# A nanobody against the strand face of a PH domain-like protein

The surface covered by this nanobody was formed mostly by β-strands of a PH domain-like protein from Neocallimastigaceae. It combined aromatic and aliphatic side chains with charged and polar ones. All structures and binding effects described here were computed, not measured.

Target sequence: MDTAQKHAINLSVLKRYDNSITTIIESSSHVVVYSFEPSLQTWKKKGIEGTMFIFRRTKEPTTGFLVMNRLTPDNLIVYITSNMEIEISGDFVIYKTADDDVNGLWIYEAKDRERVGALLQEYALKI

Starting nanobody: EVQLVESGGGLVRAGGSLRLSCAASLRTSSNAALTMGWFRQDPGKEREFVAAIFWKISYTSYPDSVKGRFTISKDNARNAVYLQMNNLKPEDTAVYYCAVDTGAPNFLKGIKYWGQGTQVTVSS

Numbering runs sequentially along each chain, without an antibody scheme. The binder's CDR2 initially spanned the target's F36, W43 and V102 and reached its charged E85, E87, K96 and D100. CDR1 touched target I94, while CDR3 met target Y34, W43 and F92. Each mutant was built on, and compared with, the best design so far, called the template.

## CDR2 and the contact with target I94

The first mutant combined I57L, Y59S and N106D. Binder I57 had rested against target E85 and V102, Y59 had covered F36, K96, D100 and V102, and N106 had no steady contact. This form was predicted to grip the target far less tightly. The binder shifted, L57 met E85 and E87, and S59 only grazed K96 and V102. Hydrogen bonds to target K96 and Q41 vanished, although one formed to S89. Losing the broad tyrosine ring was a plausible cause.

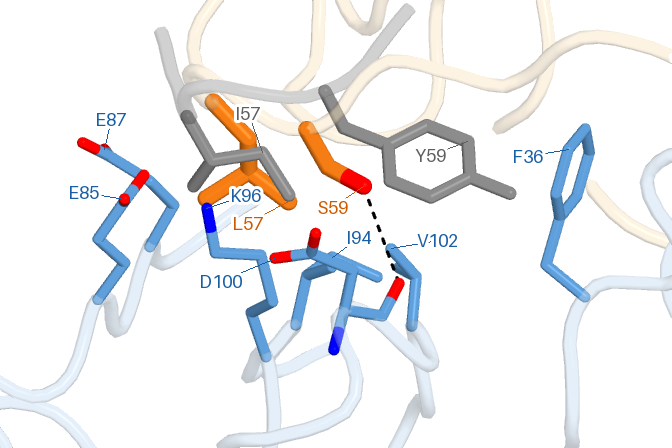
I57L and Y59S near target F36, E85, K96 and V102, with old side chains gray, new ones orange and target residues blue. The close-ups each come from a single predicted structure, whose polar contacts are dashed; the text goes by what most predictions agree on, which may be fewer bonds.

L34H and I57R replaced the binder's leucine on target I94 and its isoleucine on E85 and V102. Their predicted affinity trailed the template's by a wide margin. No reliable binding arrangement emerged. Arginine might seem suited to the nearby glutamates, but its long, charged side chain may have fitted poorly beside V102.

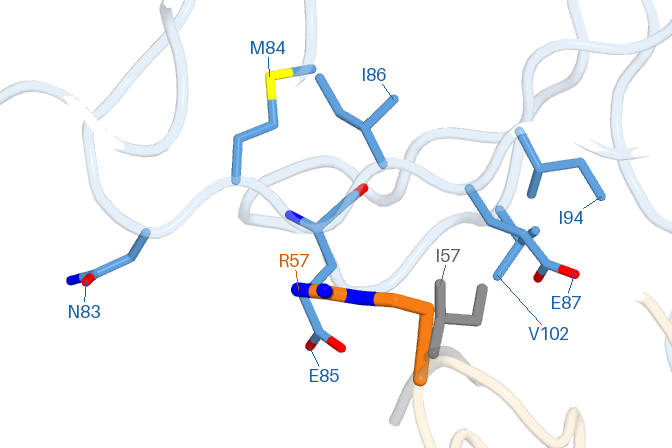
I57R, laid onto the template's pose, near target E85, E87 and V102.

L34H was next paired with K56T, changing the binder's contacts with target I94 and E87. The pair was expected to lower affinity. H34 still touched I94, and T56 lay against E87 with a backbone hydrogen bond. The pose moved, bringing binder F54 onto I94 and P105 onto F92. These gains may not have repaid the loss of a hydrophobic leucine and a positive charge near E87.

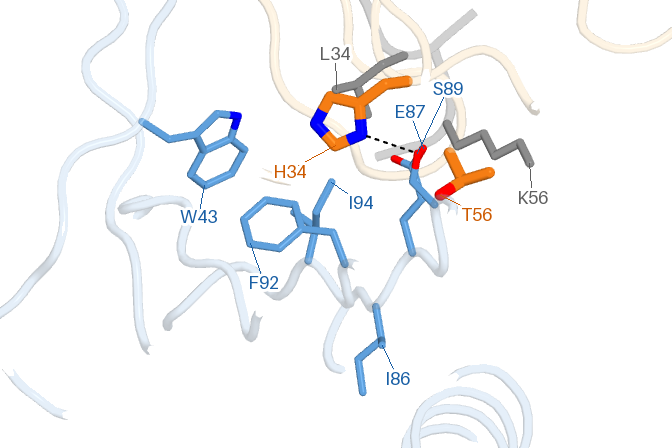
L34H and K56T near target E87, F92 and I94.

Y59Q and N106R altered the binder's tyrosine over target F36, K96, D100 and V102, along with an asparagine that lacked steady contact. Predicted binding was greatly reduced, and the binder could not be placed with confidence. Like serine, glutamine lacks a flat ring, which again suggested a role for Y59, although position 106 had changed both times.

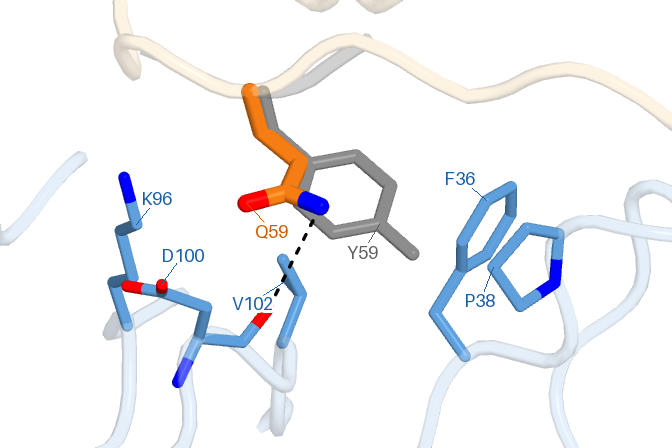
Y59Q near target F36, K96, D100 and V102.

## CDR2, CDR3 and the target's hydrophobic patch

N31I, I57L and A104V came together. Of the original binder residues, only I57 had steady partners, target E85 and V102. This form was predicted to grip the target more tightly and became the template. I31 remained out of contact and L57 kept the same partners, but V104 now reached target W43 and F92. Valine's extra methyl groups probably filled space beside those rings, though no mutant isolated that effect.

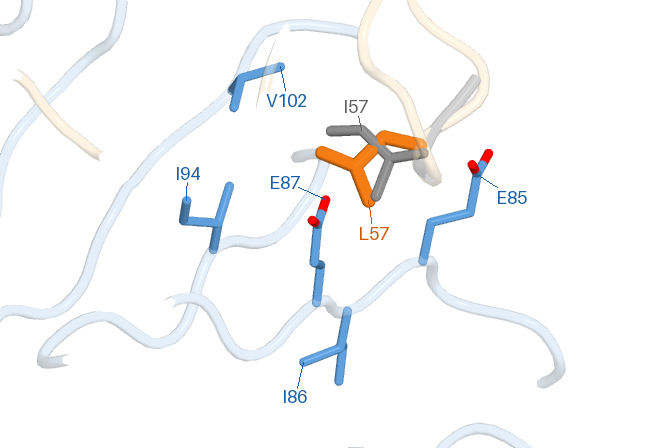
I57L near target E85, E87 and V102.

L57Y and Y59F changed binder residues that touched target E85 and V102, and F36 and V102, respectively. The modelled affinity fell far short of the template's. With no dependable pose, the cause was uncertain: a ring may have been too bulky at 57, or the hydroxyl at 59 may have mattered.

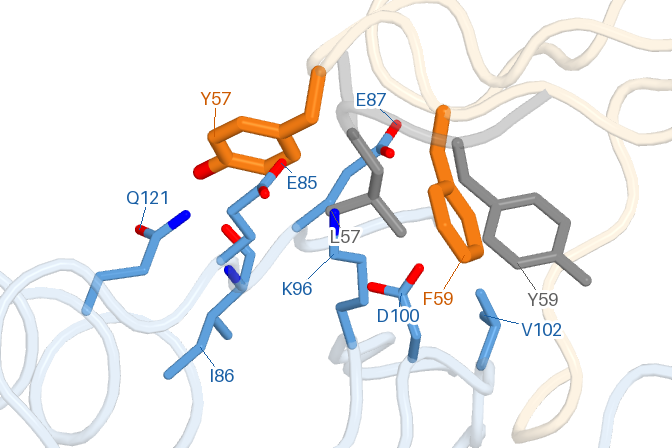
L57Y and Y59F, laid onto the template's pose, near target E85, K96, D100 and V102.

F54R, V104I and F107V all concerned the aromatic patch. Binder F54 had touched target F36, W43 and V102, V104 had touched W43 and F92, and F107 now lay against Y34, F92 and W106. The mutations were expected to lower affinity sharply. No convincing complex formed. Removing two rings and putting a charge into a hydrophobic area offered a likely explanation.

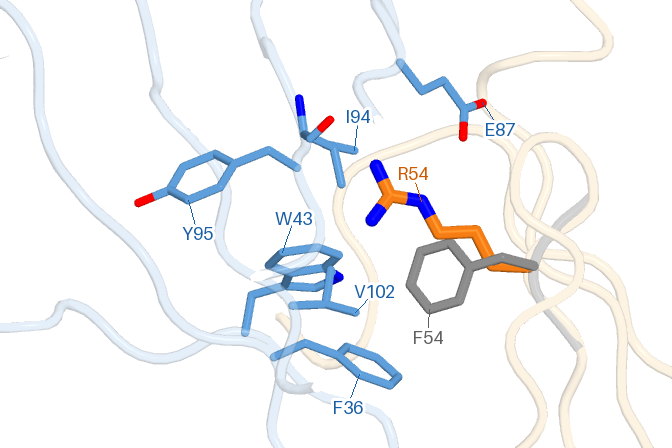
F54R, laid onto the template's pose, near target F36, W43 and V102.

L34R and S58A replaced the binder's leucine on target I94 and a serine that hydrogen-bonded to E85 and, through its backbone, to both E85 and K96. Binding was greatly reduced in the prediction, which left the pose unresolved. Arginine probably suited I94 poorly, and alanine had no hydroxyl to offer E85.

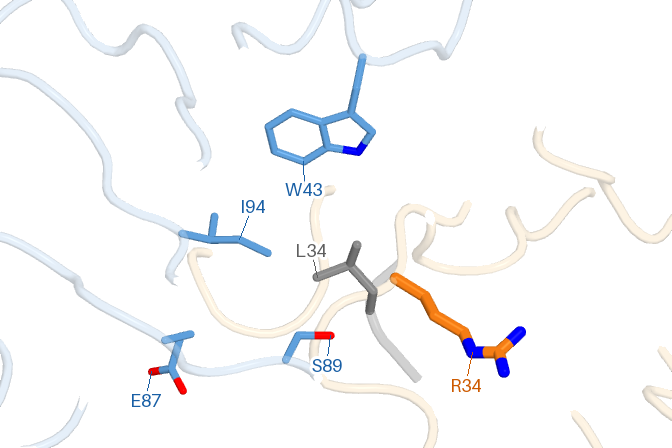
L34R near target W43, E87, S89 and I94.

Another mutant carried L57R, F107V and L108E. Binder L57 had met target E85 and V102, F107 had met Y34, F92 and W106, and L108 had only brushed D91. This form was predicted to hold the target much more weakly. Its position was uncertain too. Besides repeating the arginine at 57 and the ring loss at 107, it risked repulsion between binder E108 and target D91.

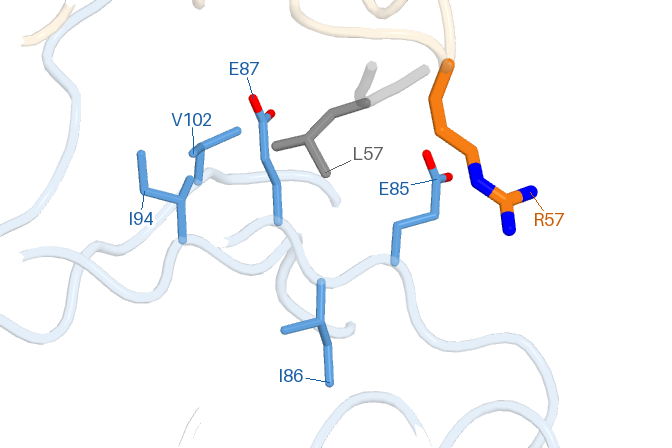
L57R, laid onto the template's pose, near target E85, E87 and V102.

L57F and V104I enlarged the binder's side chains against target E85 and V102, and against W43 and F92. The predicted affinity lay far below the template's. No trustworthy pose was found. Both replacements were hydrophobic, so size or shape was the likelier problem.

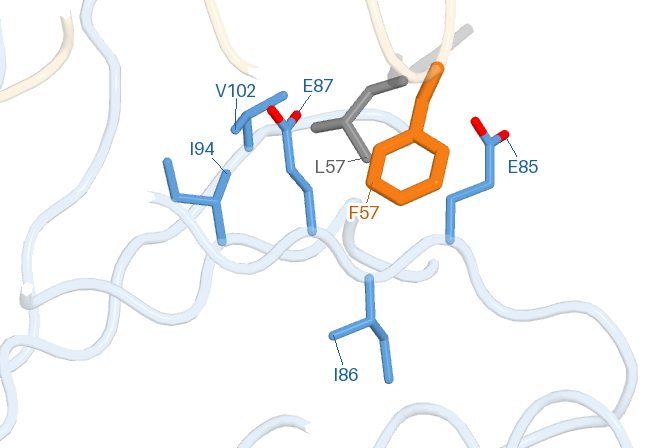
L57F, laid onto the template's pose, near target E85, I86 and V102.

## Around target E85, F92 and Q41

L57I, V104M and K112A changed the same two contacts, plus a binder lysine with no steady partner. They were expected to lower affinity. I57 kept target E85 and V102, and A112 made no contact, but M104 lost W43 and only skimmed F92. Flexible methionine apparently filled this spot less well than compact valine.

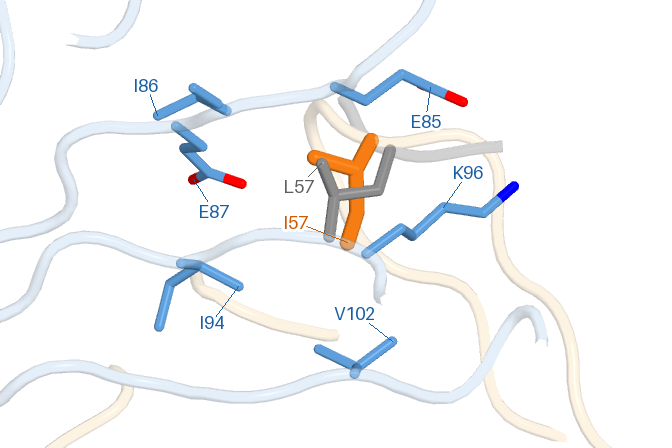
L57I near target E85, E87 and V102.

L34Y and L57I replaced the binder's leucines on target I94 and on E85 and V102. Predicted binding was much reduced. Yet the new tyrosine touched target S89, F92 and I94 and hydrogen-bonded to the S89 backbone, while I57 added E87 and binder T35 reached F36. Binder S61 lost its hydrogen bond to Q41, but the contacts did not readily explain so large a drop.

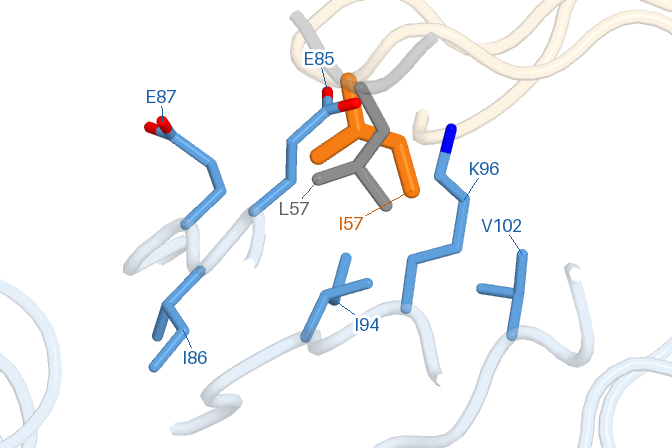
L57I near target E85, E87, I94 and V102.

L57V, S58V and S61N altered the binder's contact with target E85 and V102, its hydrogen bonds to E85 and K96, and its hydrogen bond to Q41. This form was predicted to grip far less tightly. It had no well-defined placement. Valine at 58, like alanine, removed the hydroxyl that had engaged E85, a possible common cause.

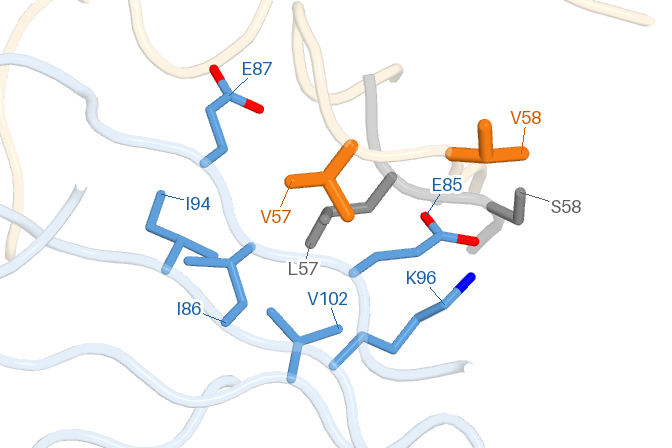
L57V and S58V near target E85, K96 and V102.

D101L, V104I and L108N all lay in CDR3. Binder D101 had lacked steady contact, V104 had touched target W43 and F92, and L108 had grazed D91. Their computed affinity trailed the template's considerably. L101 lightly touched F36, Q41 and W43, I104 kept valine's partners, and N108 had none. Binder T35 gained F36 and a hydrogen bond to Q41, while F49 moved from Q41 to P38 and S61 lost its bond to Q41. This rearrangement may have been costly.

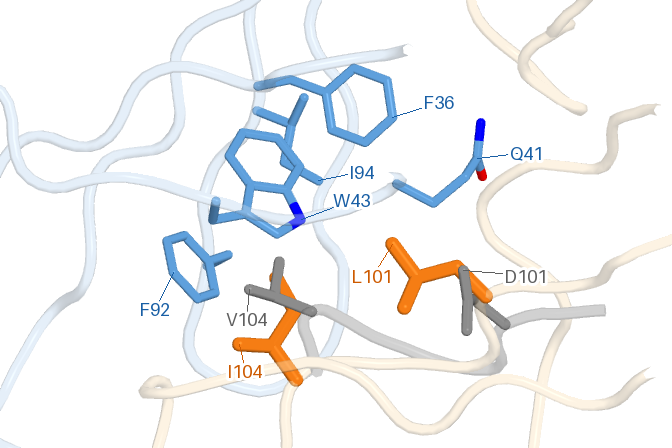
V104I and D101L near target F36, Q41, W43 and F92.

L57Y and F107V changed the binder's leucine on target E85 and V102 and its ring on Y34, F92 and W106. The pair was expected to weaken binding greatly. The pose was again unreliable. Every mutant with a ring at 57 or valine at 107 had fared this way, consistent with crowding at one site and lost aromatic contact at the other, though neither was tested alone.

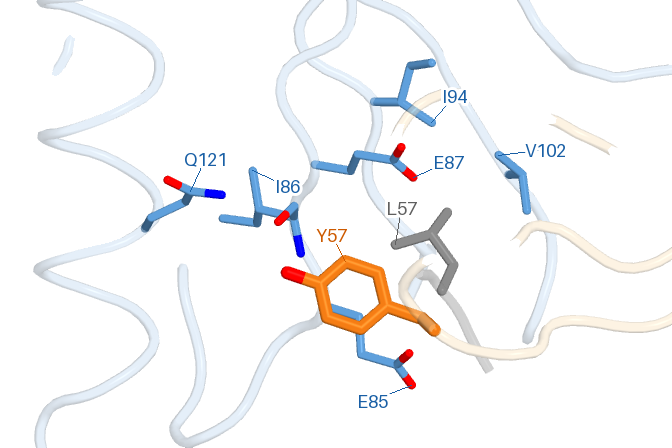
L57Y, laid onto the template's pose, near target E85, E87 and V102.

## The rim and the area around target F36

W55M and I111N replaced two binder residues without steady target contacts. Predicted binding improved, and this mutant became the template. Neither new side chain engaged the target, so the contacts did not explain the gain. An indirect effect on loop shape was possible.

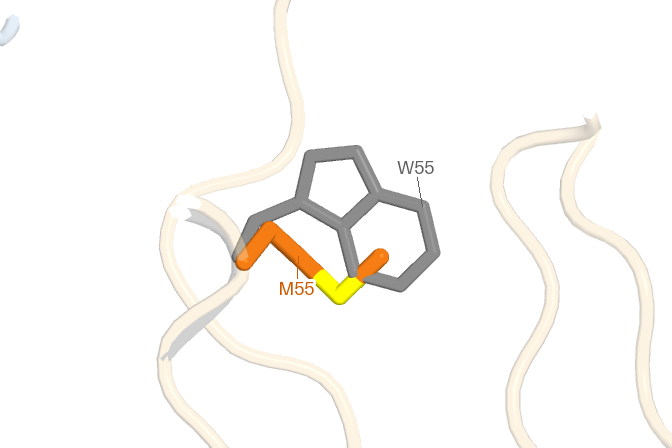
W55M, with no target residue close enough to be drawn.

A33I and T35Q changed two CDR1 residues that also had no steady partners. This form was predicted to grip more tightly and was carried forward. I33 brushed target E87, and Q35 hydrogen-bonded to target Q41. Binder Y59 regained K96 and D100, while F54 and L57 left V102 and S58 lost its backbone bond to K96. Glutamine's longer reach toward Q41 plausibly helped, though its share could not be separated.

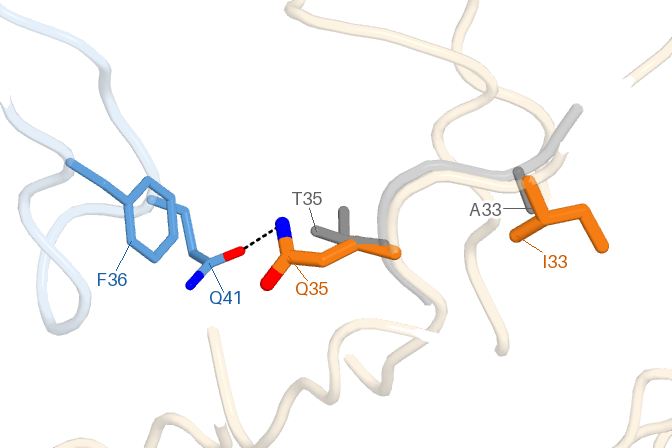
T35Q and A33I near target F36 and Q41.

F54V and L108I altered the binder's ring on target F36 and W43 and a leucine that by now lay against G90 and D91, with a backbone hydrogen bond to D91. Their predicted affinity fell below the template's. V54 kept only F36, and I108 had no steady contact. As the pose shifted, binder L34 traded I94 for W43 and F92, Q35 reached F36, and Y59 lost P38 and D100. Valine was probably too small to span both rings, and isoleucine's branching may have disturbed the fit at D91.

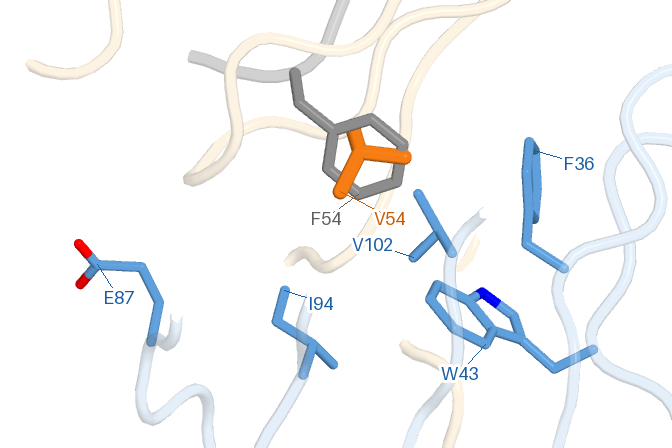
F54V near target F36, W43 and V102.

## What this surface asked of a binder

The best design carried N31I, A33I, T35Q, W55M, I57L, A104V and I111N. It was predicted to bind far better than the starting nanobody, with a confidently modelled interface.

Final nanobody: EVQLVESGGGLVRAGGSLRLSCAASLRTSSIAILQMGWFRQDPGKEREFVAAIFMKLSYTSYPDSVKGRFTISKDNARNAVYLQMNNLKPEDTAVYYCAVDTGVPNFLKGNKYWGQGTQVTVSS

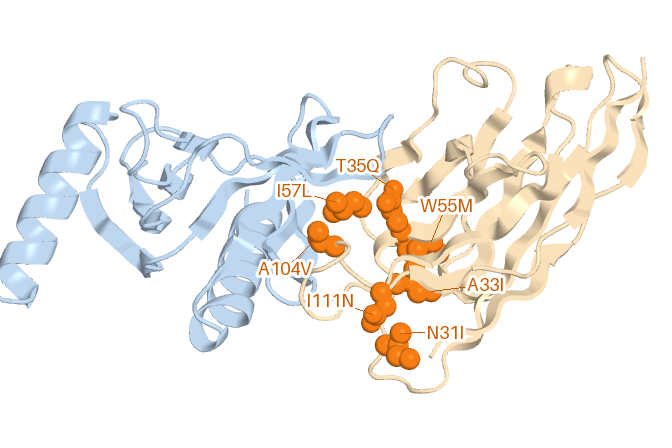
The whole final complex, with the target pale blue, the binder pale orange and side chains that differ from the start as orange spheres.

Because mutations always came in groups, individual preferences remained inferences. Over the target's hydrophobic patch, the predictions favored binder F54 against F36 and W43, F107 against Y34, F92 and W106, a compact V104 against W43 and F92, and L34 on I94. Binder Y59 linked target F36 and V102 with P38, K96 and D100.

Along the polar edges, they favored binder K56 beside target E87, L57 along E85 to E87, a hydroxyl at 58 for E85, Q35 for Q41, and L108 against G90 and D91.

They disfavored mutants with rings or arginine at binder position 57, with histidine, arginine or tyrosine at 34, or with side chains larger than valine at 104. The same held for those that gave up the phenylalanines at 54 and 107, the serine at 58 or the tyrosine at 59.